Nanobody substitutions against the S4 domain of a tyrosine--tRNA ligase

The starting design is a 125-residue nanobody modelled against the S4 RNA-binding domain of tyrosine--tRNA ligase from Mesoplasma florum. All structures and binding outcomes here are computed, not measured.

Target sequence: TSAIDAIVNVNAASSKREAREFINAKAISFNDVAVQDENMLLSEIKTIKNNKIIVKKGKKKYYLLEIK

Starting design: EVQLLESGGGLVQPGGSLRLSCAASGFTSDDYFESWVRQAPGKGPEWVSGIFVDDGSTYYARSVKGRFTISRDNSKNTLYLQMNSLRAEDTAVYYCARVRARSGPLGDLDFYDYRGQGTLVTVSS

Folding the sequences together gives this model.
Amino acid sequence: TSAIDAIVNVNAASSKREAREFINAKAISFNDVAVQDENMLLSEIKTIKNNKIIVKKGKKKYYLLEIK
Amino acid sequence: EVQLLESGGGLVQPGGSLRLSCAASGFTSDDYFESWVRQAPGKGPEWVSGIFVDDGSTYYARSVKGRFTISRDNSKNTLYLQMNSLRAEDTAVYYCARVRARSGPLGDLDFYDYRGQGTLVTVSS
């Protein structure tokens, strides 16, 4: 699962284009680590616990993401 | 039925500390994510901190990291928020809330399966 897909699936972005824009603006963090690469896969995240990620969008928006 | 009751709010000076408690009654399982969510007057809710019940992993909004500590006493089924170095912008009603783990927006009180009535924290000199 890509970072772009995850951001859309949790409704932090309304489209893949918007998700890419947020990543390119460095507005997205997974578990306090900024997403640098729009091609990032969730499997690359070493800090995942219990198949869950805390997604930050911008300064104040947070989402819980469950990885199946 | 699960009920959540917050306590510990009050008036405190900037730089001060408060400890919030959230007592849960009723049966619960260990697959919940428990959060503190706050709502300042005239503003939308803002996620503050959360903890996974099963392994105790903790998470914080950037605005409170380093000043607030979330913790849980499993024997008392009670969630805590230790708030240090309080600032005027921390003034809000603080809600405890829990959700059986699923994807969604942490700052939306309607996302959670259960939430309390809130406790008011006022930081003012």
């Amino acid at each position: 699962t890509s970072a772009i897909d995850a951001i859309v699936n949790v409704n932090a972005a309304s489209s893949k284009r918007e998700a890419r824009e947020f990543i390119n603006a460095k507005a997205i963090s997974f578990n306090d680590v900024a997403v640098q690469d729009e091609n990032m896969l969730l499997s690359e995240i070493k800090t995942i616990k219990n198949n869950k990620i805390i997604v930050k969008k911008g300064k104040k928006k947070y989402y819980l993401l469950e990885i199946k | 039925e699960v009920q959540l009751l917050e306590s510990g709010g009050g008036l405190v000076q900037p730089g001060g500390s408060l400890r919030l408690s959230c007592a849960a009654s009723g049966f619960t399982s260990d697959d919940y994510f428990e959060s503190w969510v706050r709502q300042a007057p005239g503003k939308g809710p803002e996620w503050v901190s959360g903890i996974f019940v099963d392994d105790g992993s903790t998470y914080y909004a950037r605005s409170v990291k380093g000043r607030f500590t979330i913790s849980r006493d499993n024997s008392k089924n009670t969630l805590y928020l230790q708030m240090n170095s309080l600032r005027a912008e921390d003034t809000a009603v603080y809600y405890c809330a829990r959700v059986r783990a699923r994807s969604g927006p942490l700052g939306d009180l309607d996302f959670y399966d259960y939430r309390g009535q809130g406790t008011l924290v006022t930081v003012s000199s």

Numbering runs sequentially along each chain and follows no antibody scheme. The binder's CDR3 loop lies along a target strand, where Ser103, Gly104 and Leu106 hydrogen-bond to the backbone of target Glu66, Leu64 and Tyr62, respectively. Binder Phe33, Trp47, Phe52, Tyr59 and Leu106 cover a largely hydrophobic patch that includes target Ile54, Tyr62 and Leu64. In CDR2, Asp54 and Asp55 hydrogen-bond to target Asn50, while framework Lys65 forms a salt bridge with target Asp32.

Each mutant is made from the current lead, the best design so far, and its substitutions are dropped unless it takes the lead. Substitutions always refer to the binder.

1. What does Ala101Tyr + Gly104Trp + Leu106Val do? In CDR3, Ala101 touches target Lys52, Gly104 pairs with the backbone of target Leu64, and Leu106 rests against target Ile54, Tyr62, Tyr63 and Leu64. Prediction: the effect on binding is strongly negative, and the nanobody cannot be placed reliably. Two bulky rings and a shortened hydrophobic side chain may spoil the loop's fit, but their effects cannot be separated.

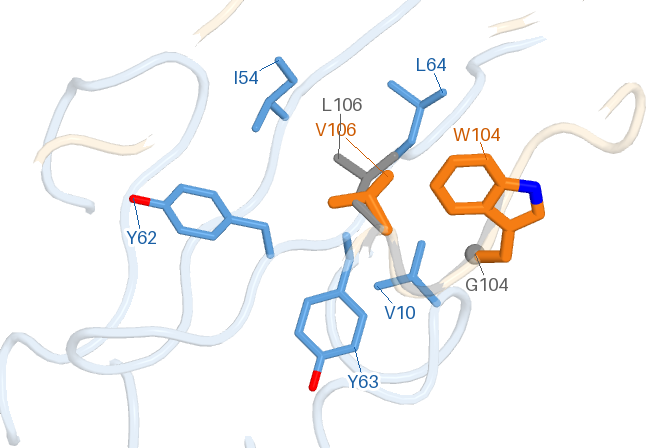
Leu106Val and Gly104Trp near target Ile54, Tyr62, Tyr63 and Leu64, with old side chains gray, new ones orange and target residues blue. Only one of the repeated predictions is pictured each time, with dashes for its possible hydrogen bonds; the text follows the consensus of the predictions, so the two can differ.

2. What follows from Ser103Thr + Asp110Asn + Phe111Tyr? Ser103 hydrogen-bonds to the backbone of target Glu66, while the other two CDR3 residues make no lasting contact. Prediction: binding is expected to improve, and this mutant becomes the current lead. Thr103 keeps the hydrogen bond and adds packing against target Val10 and Leu65. Asn110 stays out of contact, and Tyr111 only grazes target Leu64. Threonine's extra methyl group is a plausible cause, although it is not tested alone.

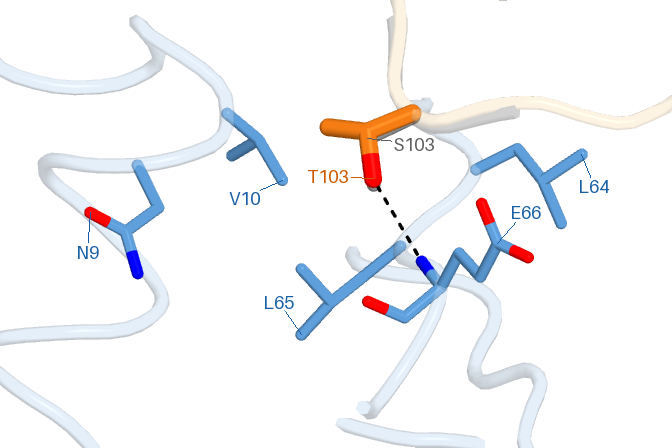
Ser103Thr beside target Val10, Leu65 and Glu66.

3. How does Phe33Leu + Tyr59His + Gly104Tyr fare? Phe33 in CDR1 touches target Leu64, Tyr59 in CDR2 touches target Ile54, and Gly104 bonds to the target strand. Prediction: the combination is expected to hurt binding. Leu33 hardly reaches target Leu64, His59 meets target Ile48 and Ile54, and Tyr104 keeps its backbone bond while leaning on target Leu64. CDR2 contacts shift toward target Lys49, including a salt bridge from Asp54. Thinner hydrophobic cover or crowding at position 104 may outweigh these gains.

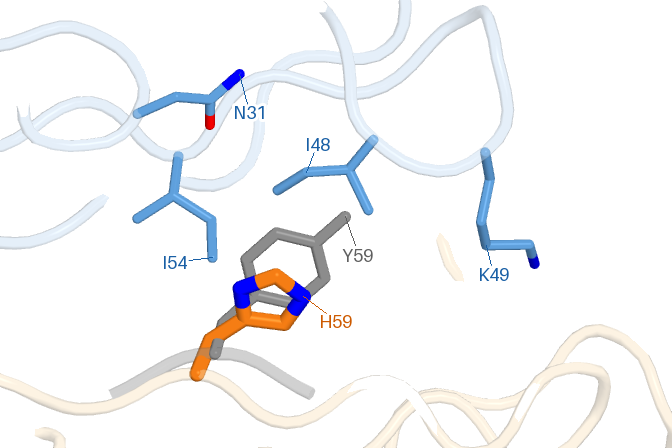
Tyr59His beside target Ile48, Lys49 and Ile54.

4. What happens with Asp54Asn + Ser57Phe + Arg102Glu? In the current lead, Asp54 only brushes target Asn50, as Ser57 does target Lys49 and Arg102 does target Leu64 and Glu66. Prediction: computed binding is about the same. Asn54 has no steady contact, Phe57 lies against target Lys49, and Glu102 remains peripheral. These positions seem to contribute little in this design, though opposing effects could cancel.

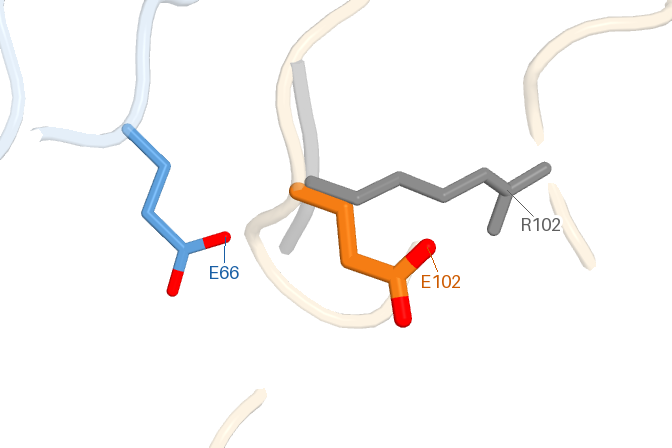
Arg102Glu beside target Glu66.

5. What comes of Phe52Met + Tyr59Phe + Leu106Asn? Phe52 in CDR2 touches target Lys52 and Leu64, Tyr59 touches target Ile54, and Leu106 sits on the hydrophobic patch. Prediction: this mutant is predicted to impair binding severely. No dependable pose emerges, so its contacts are unknown. A polar amide at position 106 probably suits the patch poorly, and losing the ring at 52 may add to the cost.

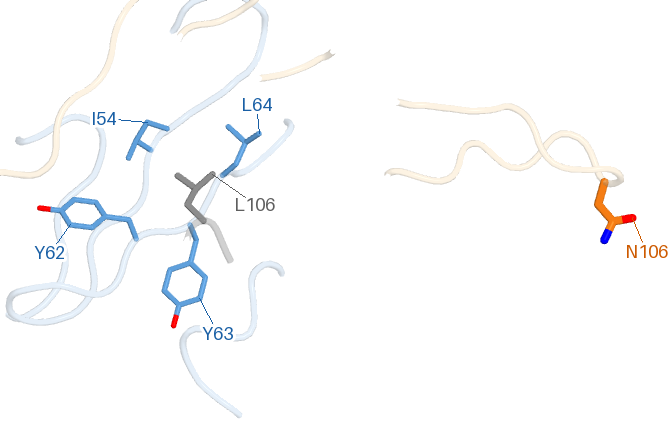
Leu106Asn, overlaid on the earlier design's pose, with target Ile54, Tyr62, Tyr63 and Leu64.

6. What does Pro105Glu do? Pro105 in CDR3 rests against target Tyr63. Prediction: the computed effect is positive, and Glu105 joins Thr103, Asn110 and Tyr111 in the current lead. The glutamate keeps the contact with target Tyr63 and adds a salt bridge to target Lys61, a likely source of the gain. Elsewhere, binder Phe52, Asp54 and Asp55 engage target Lys49, with Asp54 forming a salt bridge. Binder Asp55 gives up target Asn50, and Leu106 leaves target Ile54.

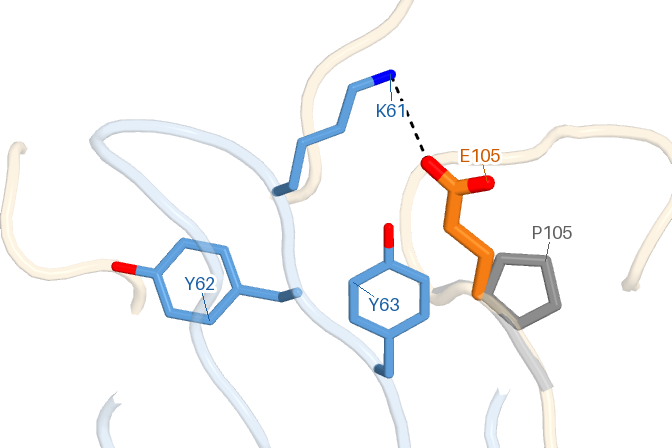
Pro105Glu beside target Lys61, Tyr62 and Tyr63.

7. How does Thr103Asn fare? Thr103 touches target Val10 and Leu65 and bonds to the backbone of target Glu66. Prediction: the substitution is expected to hurt binding. Asn103 keeps the same partners, so the local contacts do not explain the result. An amide may suit the two nonpolar neighbours less well than threonine's methyl group, and CDR2 also loses contacts with target Lys49.

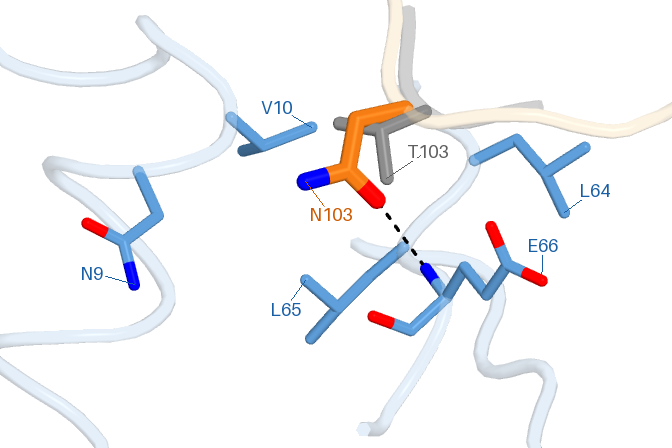
Thr103Asn beside target Val10, Leu65 and Glu66.

8. What follows from Phe52Tyr + Arg102Ser + Leu106Arg? Phe52 lies against target Lys49 and Lys52, Arg102 is peripheral, and Leu106 contacts target Tyr62, Tyr63 and Leu64. Prediction: modelled binding is greatly impaired, with no trustworthy placement of the nanobody. A long, charged arginine on a hydrophobic surface is the likeliest problem, but the other substitutions could contribute.

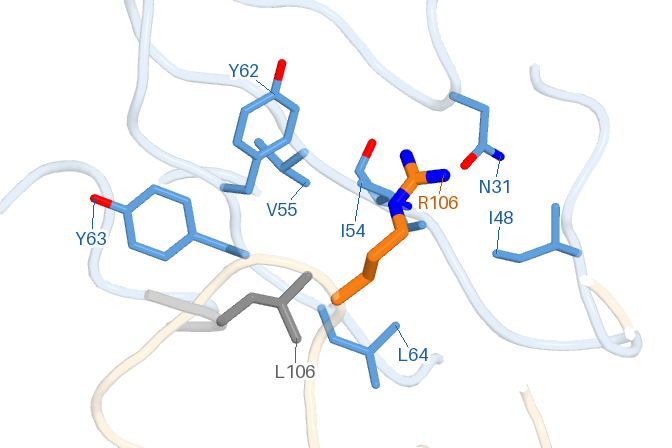
Leu106Arg, overlaid on the earlier design's pose, with target Ile48, Ile54, Tyr62, Tyr63 and Leu64.

9. What happens with Thr103Asn + Gly104Glu + Leu106Thr? The original residues hydrogen-bond to the target backbone at Glu66, Leu64 and Tyr62, respectively. Prediction: together these are expected to hurt binding badly, and the pose is uncertain. Asn103 is already unfavorable alone. Adding a charged side chain at 104 and a smaller, more polar one at 106 plausibly disrupts the pairing with the strand.

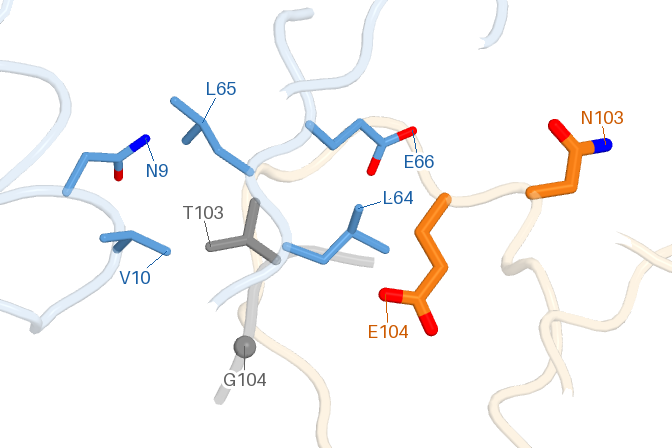
Thr103Asn and Gly104Glu, overlaid on the earlier design's pose, with target Val10, Leu64, Leu65 and Glu66.

10. What comes of Arg102Lys + Glu105Asp + Tyr111Val? Arg102 and Tyr111 both graze target Leu64, while Glu105 pairs with target Lys61 and touches target Tyr63. Prediction: the computed effect is strongly negative. Asp105 keeps both interactions, Lys102 stays peripheral, and Val111 has no steady contact. CDR2 loses contacts with target Ile48 and Lys49. The shorter acid may pull the loop out of position, or Tyr111 may support its shape, but the contacts do not fully explain so large a drop.

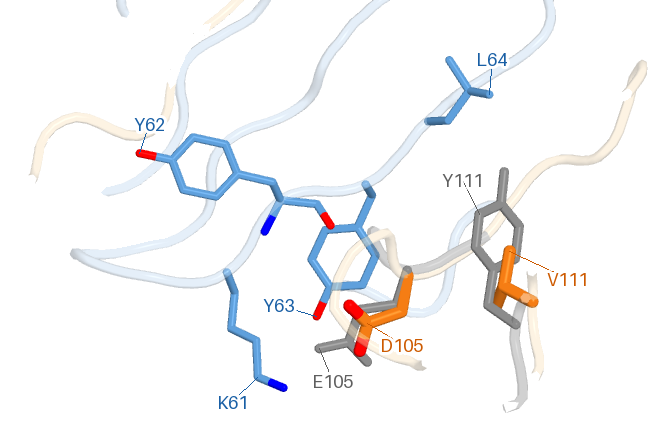
Glu105Asp and Tyr111Val with target Lys61, Tyr62, Tyr63 and Leu64.

11. What does Leu106Val do? Leu106 bonds to the backbone of target Tyr62 and nestles against target Tyr62, Tyr63 and Leu64. Prediction: valine is predicted to impair binding. It retains all these contacts, but CDR2 loses interactions with target Lys49. A shorter side chain, branched close to the backbone, probably fills the site less well and changes how the nanobody sits.

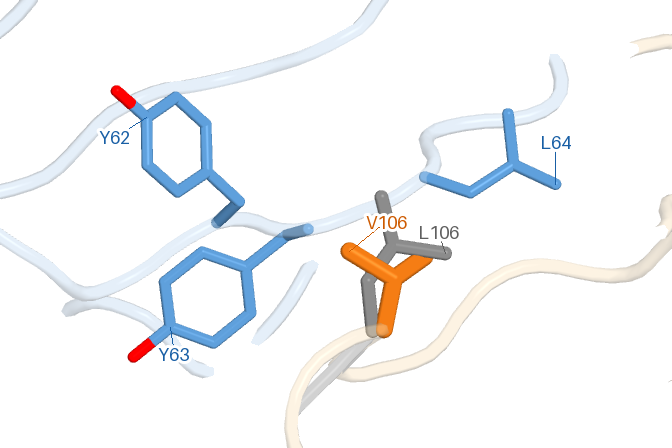
Leu106Val beside target Tyr62, Tyr63 and Leu64.

12. How does Tyr59Phe + Arg102Trp + Gly104Leu fare? Tyr59 covers target Ile48 and Ile54, Arg102 skims target Leu64 and Glu66, and Gly104 bonds to target Leu64. Prediction: the expected effect is negative. Phe59 keeps its partners, Trp102 gains packing against target Lys52 and Glu66 plus a backbone bond to the latter, and Leu104 adds packing against target Leu64. However, Thr103 loses target Leu65, suggesting that the added bulk displaces the loop.

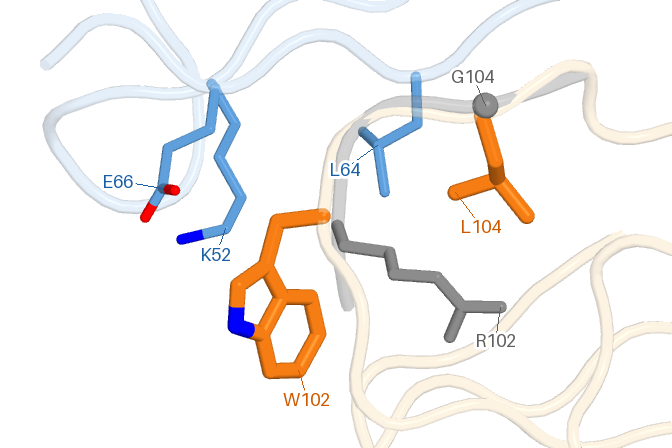
Arg102Trp and Gly104Leu with target Lys52, Leu64 and Glu66.

13. What follows from Arg102Ser? Arg102 makes only glancing contact with target Leu64 and Glu66. Prediction: modelled binding is essentially unchanged. Ser102 touches the same residues just as lightly, so neither length nor positive charge seems necessary here. This points to the substitutions at 52 or 106 as the trouble in mutant 8.

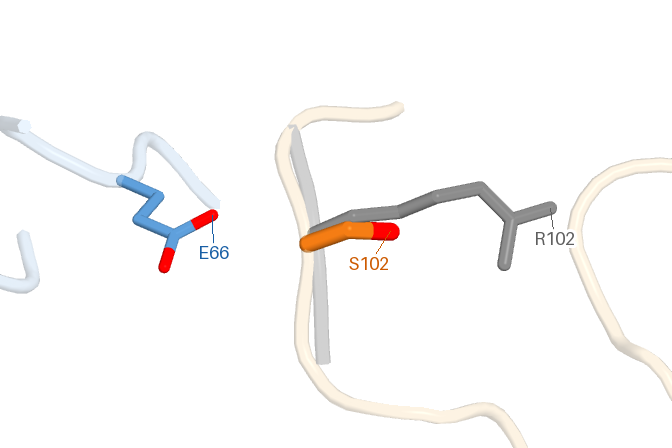
Arg102Ser beside target Glu66.

14. What happens with Gly104Leu? Gly104 pairs backbone to backbone with target Leu64. Prediction: the substitution is expected to hurt binding greatly. Leu104 keeps the bond and adds packing against target Leu64, but CDR2 loses contacts with target Ile48 and Lys49. Glycine probably allows a close approach or backbone shape that larger residues disturb. The milder loss in mutant 12 suggests that its other substitutions partly compensate.

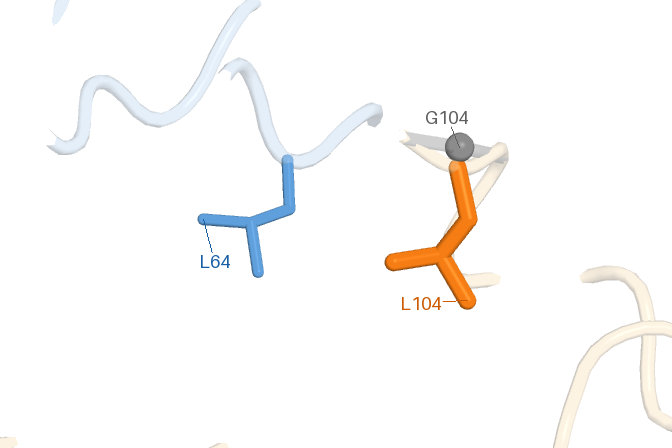
Gly104Leu beside target Leu64.

15. What comes of Phe52Arg + Asp54Glu + Ser57Asn? In CDR2, Phe52 lies against target Lys49 and Lys52, Asp54 forms a salt bridge with target Lys49, and Ser57 brushes that same lysine. Prediction: the modelled effect is strongly negative. Arg52 bonds to the backbone of target Asn50 but brings its positive charge close to target Lys52. Glu54 has no steady contact, Asn57 remains marginal, and binder Asp55 loses its own salt bridge to target Lys49. Repulsion and lost charge pairing are likely causes.

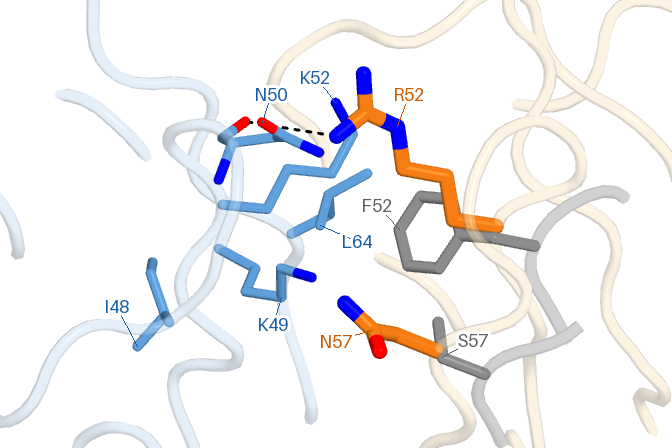
Phe52Arg and Ser57Asn with target Lys49, Asn50 and Lys52.

16. What does Arg102Lys do? Arg102 sits at the edge of the interface, just reaching target Leu64 and Glu66. Prediction: the expected effect is about neutral. Lys102 makes the same faint contacts, again suggesting a tolerant position. The loss in mutant 10 therefore probably comes from Glu105Asp, Tyr111Val or both.

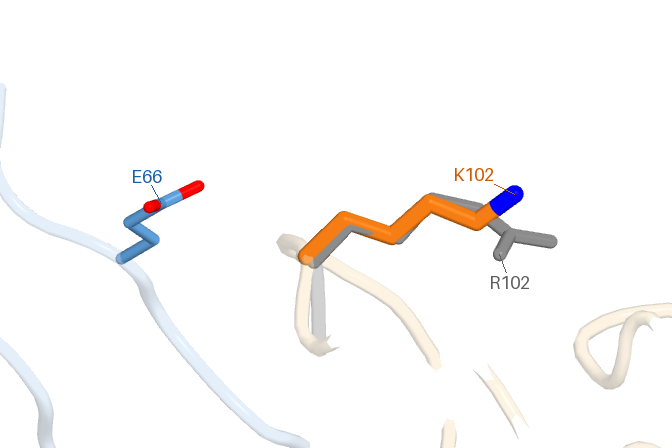
Arg102Lys beside target Glu66.

17. How does Val99Arg + Arg102Lys + Gly107Asn fare? Within CDR3, Val99 has no lasting target contact, Arg102 is peripheral, and Gly107 grazes target Tyr62. Prediction: the mutant is predicted to impair binding. Arg99 and Lys102 gain no contacts, while Asn107 hydrogen-bonds to the backbone of target Lys60 and Tyr62. Framework Glu46 loses target Lys60, and binder Phe52 and Asp54 lose target Lys49, so the new bonds may come at the expense of the wider fit.

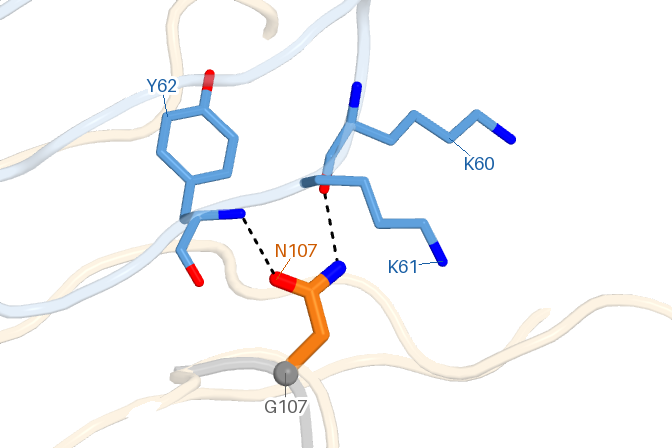
Gly107Asn beside target Lys60, Lys61 and Tyr62.

18. What follows from Gly107Asn alone? Gly107 lies next to binder Leu106 and lightly touches target Tyr62. Prediction: the substitution is expected to hurt binding. Asn107 bonds to the backbone of target Lys60, and the binder gains some packing against target Ile54 and Leu64, but CDR2 loses contacts with target Lys49. Glycine's flexibility may be worth more here than an added hydrogen bond.

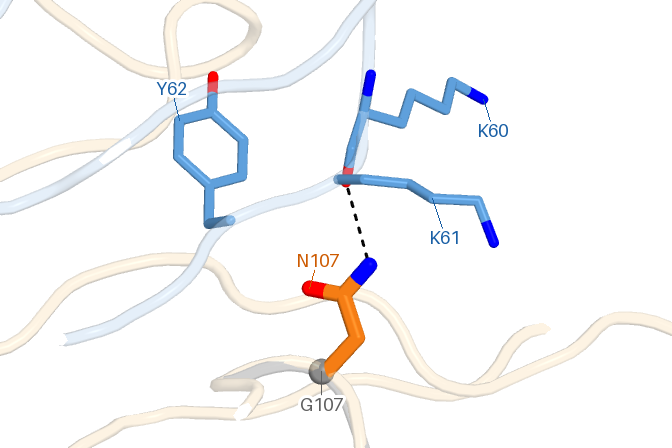
Gly107Asn with target Lys60, Lys61 and Tyr62.

The best design overall is mutant 6, which carries Ser103Thr + Pro105Glu + Asp110Asn + Phe111Tyr and is predicted to bind far better than the starting design.

Final design: EVQLLESGGGLVQPGGSLRLSCAASGFTSDDYFESWVRQAPGKGPEWVSGIFVDDGSTYYARSVKGRFTISRDNSKNTLYLQMNSLRAEDTAVYYCARVRARTGELGDLNYYDYRGQGTLVTVSS

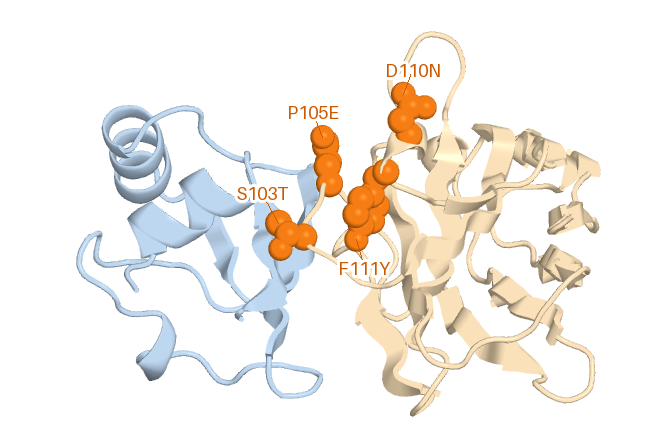
The whole final complex, with the target pale blue, the binder pale orange and side chains that differ from the start shown as orange spheres.

For this target, the predictions favor a CDR3 that hydrogen-bonds along the strand from target Tyr62 to Glu66, with binder positions 103 to 106 at the core. Threonine at 103 offers both a hydroxyl and a small nonpolar surface. Glycine is preferred at 104, and glutamate at 105 reaches target Lys61. Leucine at 106 suits the hydrophobic patch better than even the closely related valine.

Around this core, the favored design keeps aromatic binder residues at 47, 52 and 59, and aspartates at 54 and 55 facing target Lys49. Many poorer mutants lose contacts with that lysine, although mutant 3 shows that gaining them is not enough. Binder position 102 accepts serine or lysine with little predicted change.

The predictions argue against bulk at binder position 104 and asparagine at 103 or 107. Less directly, through combined substitutions, they also discourage polar or charged residues at 106 and positive charge at 52. An extra local contact is no assurance of better predicted binding, especially when contacts elsewhere are lost along with it.